Q: How does the starting nanobody sit on its target, the chaperone NapD?

Target sequence: MAVMHHEPDHQQIPVTTLPVEWHVASVIVHTQPAALAAIEQWLRELPQHWPDETLKCAEIHAQSDQGKLVLVLESTDAQAILDVIDQTSAHPGVVNAALVYHEVIPPEEQPQ

Starting binder: EVQLVESGGGLVQPGRSLTLSCAASGFTFSDYSMTWYRQAPGKQRELVAFIEDDITLYADSVKGRFTISRDNAKNSIYLQMNSLRPEDTALYYCAAAEIGGGSIGDDAQYWGQGTQVTVSS

Predicted starting complex, target first:
């Protein structure tokens, strides 16, 4: 355990306290080029409007003006990742969304 | 017949560089995203680098040291590995997934057999 105590998480708002599984997923999203900016904004706001507290982070890590972006998600529930992919695929102007990488960080990193 | 063939692995000292190649055949190369994975003994397979058109994604552990590139004319991808460390020791292999398909990553459609990289002092 590096720094002590306790606490706190990257979000600075402790709504759900560990230990739970932590999910990191990367999703590639293809859009019509004209829709890219609107879709990017909508994606960045997903955690604020997520119906429960399972989606913790949605960030754009790379994008192309040709209508591609890489979305990185952090969540406490794999279902949130699947739901983001489904909602993104259904968004007007999105051609496709596909999971590129998914890592599950188990709760076993408790300090002494 | 689809084939992905990795090459360029070997034994190198820490701090040195190595370039891996993955040659693809049997599918329309430009329609696929390509990924380098690695797996060390007793460890889970991990993504090293991903490329689709001009979009790249790297594992945090290799950012700034490794570079993925793609040559559609040669149906090949490459992994330039600089500043190699003992923890980079692994079997490295490439995978291909259809762009716009629903399955990328661990569910990629095609996989190579891998090339061993060993970084030892």
């Amino acid at each position: 355990m590096a720094v002590m105590h306790h606490e706190p998480d990257h979000q600075q708002i402790p709504v759900t306290t560990l230990p739970v599984e932590w999910h990191v997923a990367s999703v590639i999203v293809h859009t019509q080029p004209a829709a890219l900016a609107a879709i990017e904004q909508w994606l960045r706001e997903l955690p604020q409007h997520w119906p429960d507290e399972t989606l913790k982070c949605a960030e754009i890590h790379a994008q192309s003006d040709q209508g591609k972006l890489v979305l990185v998600l952090e969540s406490t529930d794999a279902q949130a990742i699947l739901d983001v992919i489904d909602q993104t695929s259904a968004h007007p102007g999105v051609v496709n969304a596909a999971l590129v990488y998914h890592e599950v960080i188990p709760p076993e990193e408790q300090p002494q | 017949e689809v084939q992905l063939v990795e090459s360029g692995g070997g034994l190198v000292q820490p701090g040195r560089s190595l370039t891996l190649s993955c040659a693809a055949s049997g599918f329309t190369f430009s329609d696929y995203s390509m990924t380098w994975y690695r797996q060390a003994p007793g460890k889970q397979r991990e993504l090293v680098a991903f490329i689709e058109d001009d979009i790249t994604l790297y594992a945090d552990s290799v950012k700034g040291r490794f570079t993925i590139s793609r040559d559609n004319a040669k149906n090949s991808i490459y992994l330039q590995m600089n500043s190699l460390r003992p923890e980079d020791t692994a079997l490295y292999y490439c995978a291909a997934a259809e762009i716009g398909g629903g399955s990328i990553g661990d569910d990629a459609q095609y996989w190579g057999q891998g090339t061993q990289v060993t970084v030892s002092s």

A: Every structure here, like every gain, loss or lack of change, is a computed estimate rather than a measurement. Numbering runs sequentially along each chain, without an antibody scheme.

In the binder's CDR2, F50 rests on target I28 and V100, while E52 touches target I28 and hydrogen-bonds to H30. Binder E52 and D53 both form salt bridges with target K68, and binder D54 hydrogen-bonds to target S64. Binder I55 lies against target A62, Q63, S64, K68 and V70, the last also met by binder L57.

From CDR3, G100 makes a backbone hydrogen bond to target N96, and I104 covers target A98 and V100. Framework L47 leans on target Y101.

Q: What does G102T do in the binder's CDR3?

A: It is predicted to be helpful, and this mutant becomes the baseline. Glycine grazes target A98, and threonine only grazes N96 and A98, so the contacts explain little. The branched side chain may restrain a flexible run of glycines.

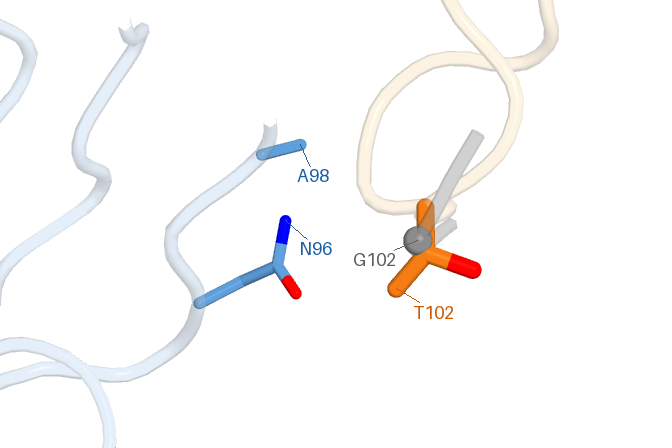
G102T near target N96 and A98, with the old side chain gray, the new one orange and target residues blue. Here and below, any dashes link polar atoms that lie close in one sampled model; the text follows the consensus of the predictions, so the two can differ.

Q: And I55T in CDR2?

A: The predicted effect is strongly negative. Isoleucine fits against target A62, Q63 and S64, whereas the mutant cannot be placed reliably. Smaller, polar threonine probably offers too little hydrophobic surface.

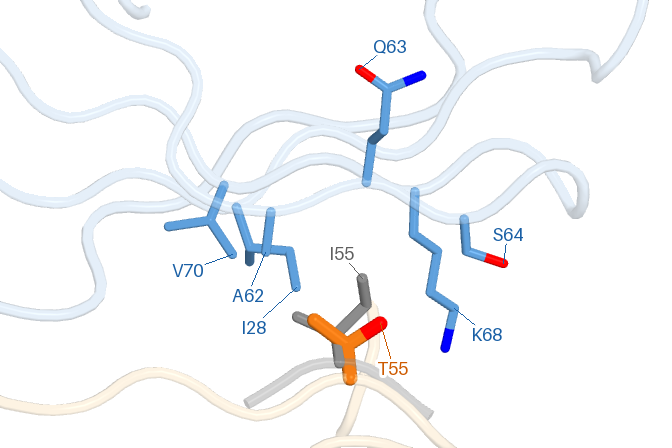
I55T laid onto the earlier design's pose, among target I28, A62, Q63, S64, K68 and V70.

Q: What about I104L?

A: It is predicted to be harmless but no gain, so isoleucine stays. Packing against target A98 and V100 gives way to glancing contact with L82 and L99, and binder E52 and G101 lose hydrogen bonds. The contacts do not explain why this costs so little.

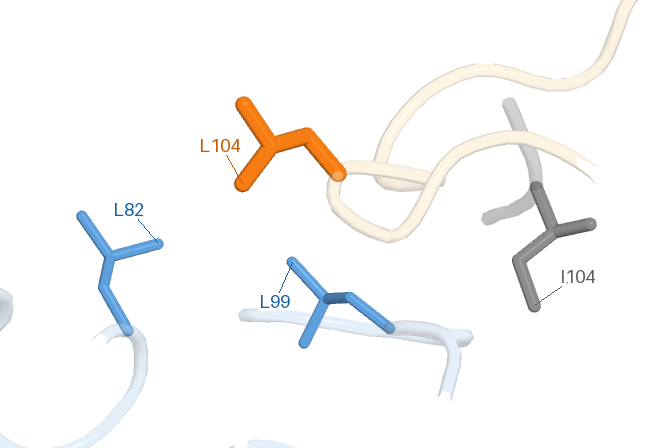
I104L with the old binder laid onto the new pose, near target L82 and L99.

Q: How does A108I fare?

A: This substitution is predicted to impair binding. Neither residue contacts the target steadily, but the pose shifts, removing hydrogen bonds to target H30 and N96 and packing against A98. The added bulk may act indirectly by reshaping CDR3.

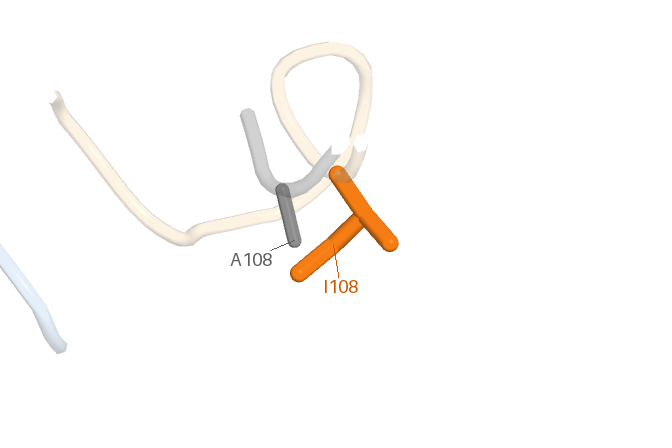
A108I, with no target residue close enough to draw.

Q: What happens with E52M?

A: It is predicted to be very harmful. Glutamate touches target I28, hydrogen-bonds to H30 and pairs with K68; with methionine, no dependable pose emerges. A neutral side chain cannot form the salt bridge, which likely contributes.

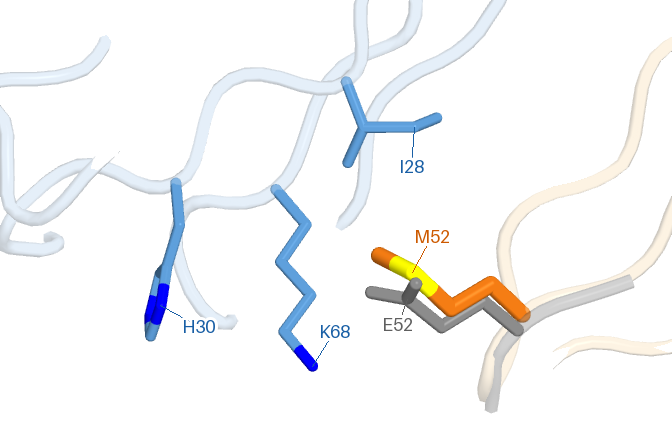
E52M beside target I28, H30 and K68.

Q: And G101M in the binder?

A: The predicted effect is negative. Glycine's backbone hydrogen bond to target N96 disappears, and methionine merely brushes A98 and L99. Binder E52 also loses target I28 and H30, and binder I104 loses target A98, suggesting that a side chain here unsettles the wider fit.

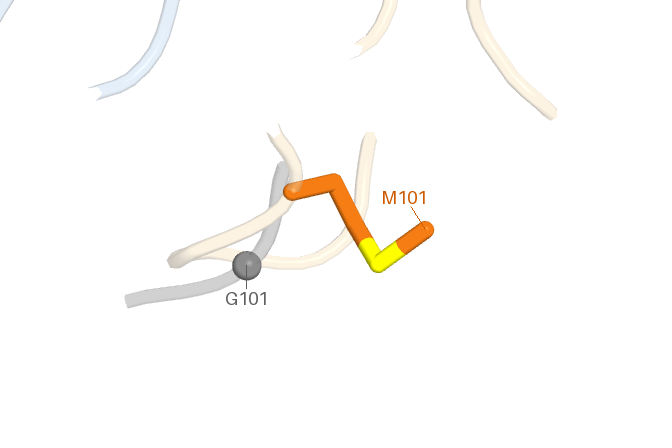
G101M, with no target residue near enough to show.

Q: What does G105Q bring?

A: It is predicted to improve binding greatly, and joins G102T in the baseline. Glycine only skims target L99 and V100. Glutamine lies against target L99 and Y101, makes a backbone-to-backbone hydrogen bond with V100, and hydrogen-bonds to the backbone of H102.

Binder T102 also gains a backbone pairing with target L99, binder L47 a backbone hydrogen bond to target Y101, and binder L57 contact with target V100. The bond to target H30 and packing against A98 are lost. Glutamine's reach and polar amide plausibly help fasten CDR3 along this target strand.

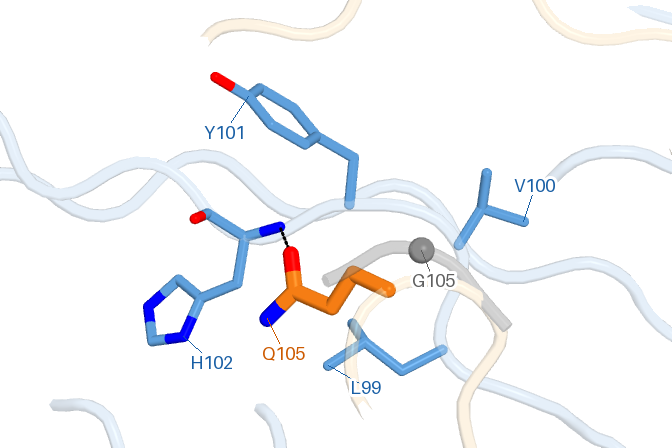
G105Q alongside target L99, V100, Y101 and H102.

Q: How does E52Y compare with that baseline?

A: It is predicted to impair binding severely. Tyrosine keeps the packing against target I28 and K68 but loses the salt bridge, and binder Q105 slips off target L99. Packing apparently cannot replace the charge.

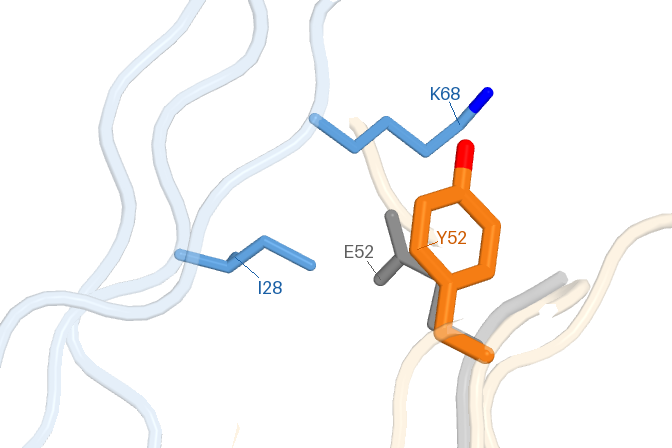
E52Y next to target I28 and K68.

Q: And E52D?

A: The predicted effect is strongly negative. Aspartate keeps the salt bridge but no longer packs against target I28 and K68. Binder D54 gains contacts with target S64, Q66 and K68, while some with target L99, V100 and Y101 vanish. Together, the substitutions suggest that this position needs both glutamate's charge and its length.

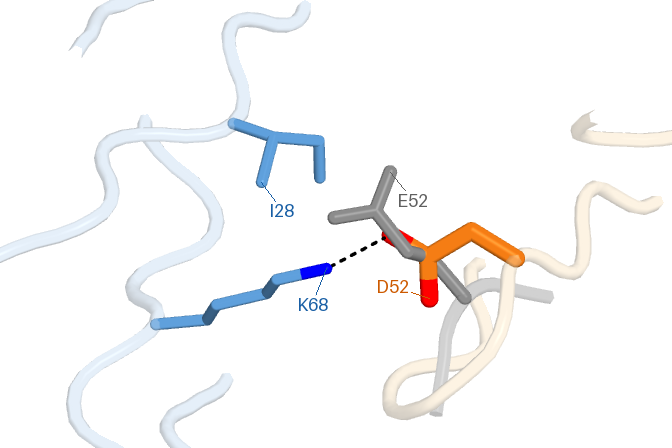
E52D next to target I28 and K68.

Q: What comes of binder G101R?

A: This mutant is predicted to be highly harmful. The backbone hydrogen bond to target N96 survives, but arginine adds no contact, and binder L57 and I104 lose their packing against target V100 and L99, respectively. Glycine's small size or backbone freedom may matter beyond that bond.

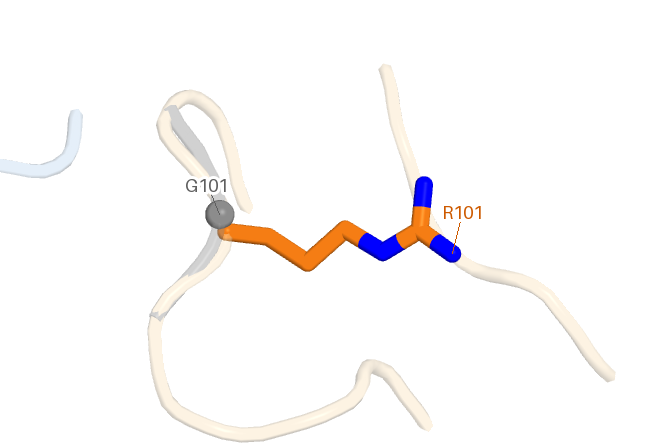
G101R, with no target residue within drawing range.

Q: What about F50P?

A: Its predicted effect is large and negative. Phenylalanine covers target I28 and V100, while the mutant has no trustworthy placement. Proline removes the aromatic ring and a backbone hydrogen-bond donor, possibly disturbing both the interface and the binder's own strand.

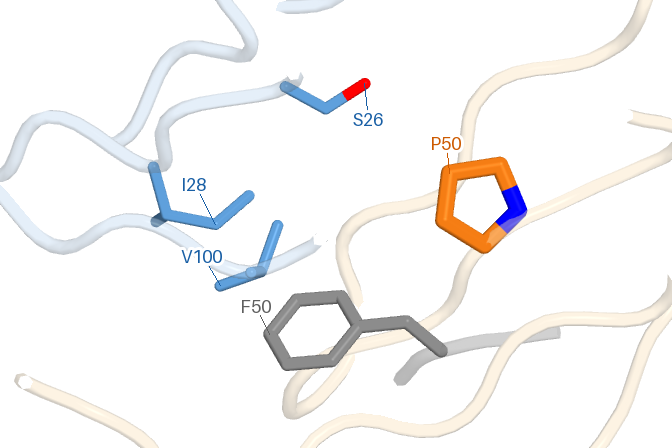
F50P near target S26, I28 and V100.

Q: How does I55Y turn out?

A: It is predicted to impair binding sharply. The baseline isoleucine nestles against target A62, Q63 and K68, but tyrosine leaves the pose uncertain. Taken with threonine, this hints at a site suited to a medium-sized hydrophobic side chain.

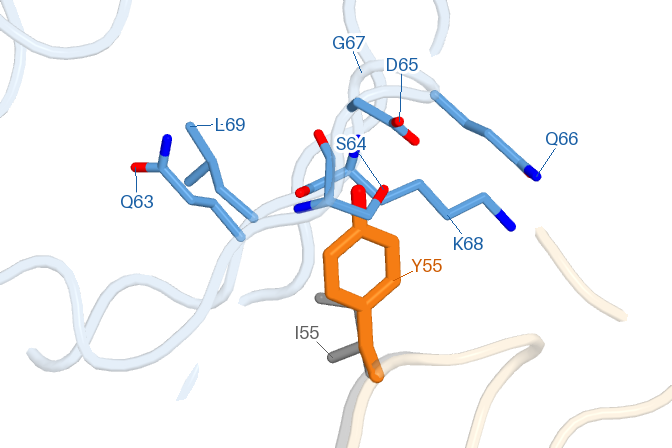
I55Y laid onto the earlier design's pose, beside target residues Q63 through L69.

Q: And F50M?

A: The substitution is predicted to be very harmful. Methionine still reaches target I28 and V100, and binder I55 gains contact with target V70. However, backbone hydrogen bonds to target N96 and Y101 go, as does binder L57's contact with target V100. A broad, rigid ring may support its neighbors better than a flexible chain.

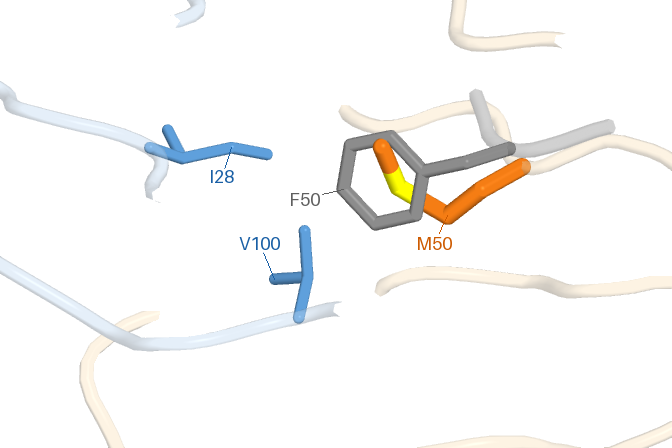
F50M against target I28 and V100.

Q: What does Q105H do?

A: The predicted effect is heavily negative. Glutamine's packing and hydrogen bonds dwindle to faint contact with target L99, V100 and Y101. Binder L47 loses its bond to target Y101, and binder I104 its packing against target L99. Histidine is polar too, but its ring probably cannot match the amide's placement.

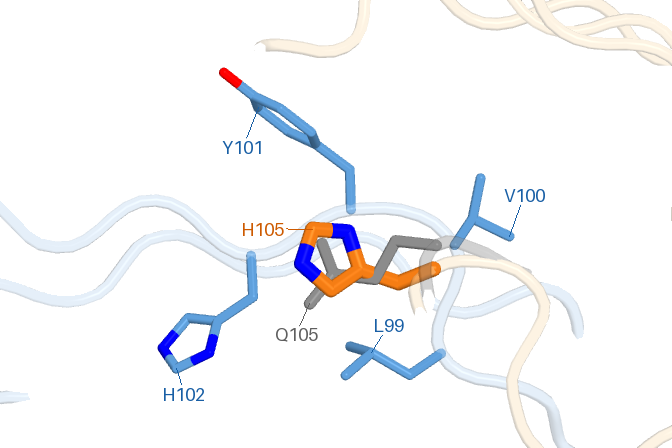
Q105H alongside target L99, V100, Y101 and H102.

Q: What about binder G100L?

A: It is predicted to impair binding greatly. Where the baseline glycine just brushes target N96, leucine presses against H30, V95 and N96 and makes a backbone hydrogen bond to N96. Binder E52 even regains its bond to target H30. Yet binder T102 and L47 lose their bonds to target L99 and Y101, and binder I104 loses packing against target L99. The new contacts seem to come at the expense of more valuable ones.

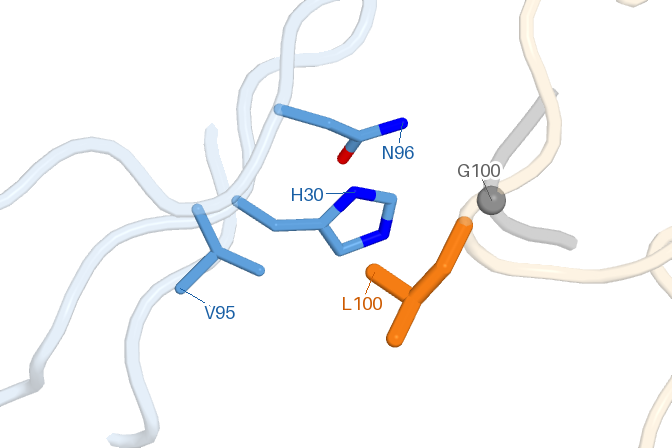
G100L near target H30, V95 and N96.

Q: And binder G101Y?

A: It is predicted to be severely harmful. The backbone bond to target N96 is replaced by slight contact with A98 and L99. Bonds to target L99 and Y101 also break, and binder E52 leaves target I28. As with methionine and arginine, the loop appears to accommodate a large side chain poorly.

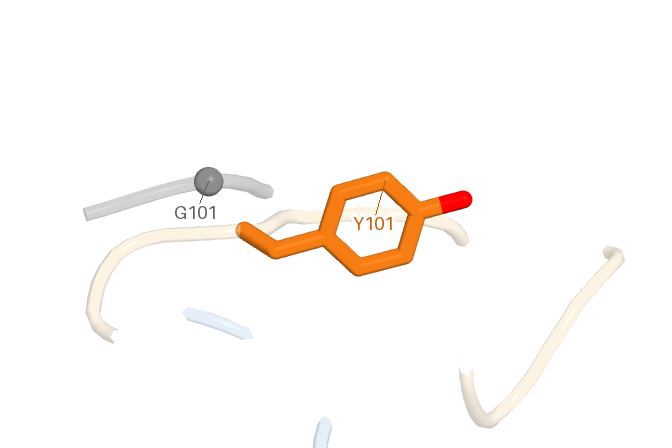
G101Y, with no target residue close enough to appear.

Q: Which design comes out best overall?

A: The one carrying G102T and G105Q, which is predicted to bind far better than the start and has a confidently modelled interface.

Final binder: EVQLVESGGGLVQPGRSLTLSCAASGFTFSDYSMTWYRQAPGKQRELVAFIEDDITLYADSVKGRFTISRDNAKNSIYLQMNSLRPEDTALYYCAAAEIGGTSIQDDAQYWGQGTQVTVSS

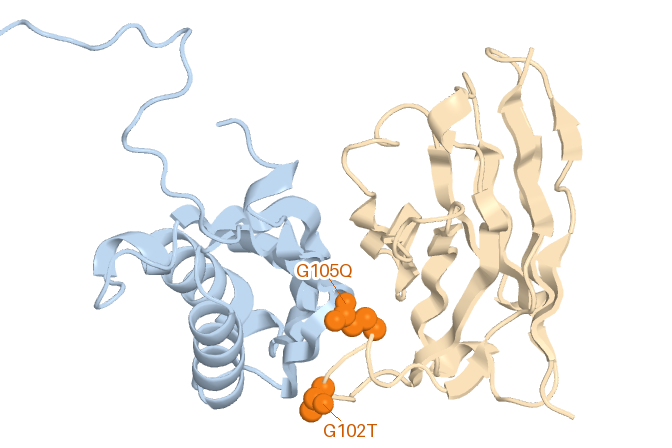
The final complex, with the target pale blue, the binder pale orange and the side chains from G102T and G105Q as orange spheres.

Q: What does this target want from a binder?

A: The predictions favor a CDR3 that pairs backbones with the target strand at L99 and V100, through binder T102, I104 and Q105. Glutamine at 105 adds packing and a bond to target H102, while framework L47 holds target Y101. In CDR2, they favor aromatic F50 over target I28 and V100, medium-sized hydrophobic I55 by target A62 and Q63, and glutamate at 52, beside D53, to meet target K68.

They disfavor shortening or neutralizing binder E52, swapping F50 for proline or methionine, making I55 more polar, putting histidine at 105, and adding bulk at binder G100, G101 or A108. Extra local contact is not expected to help if it loosens the hold on the target strand.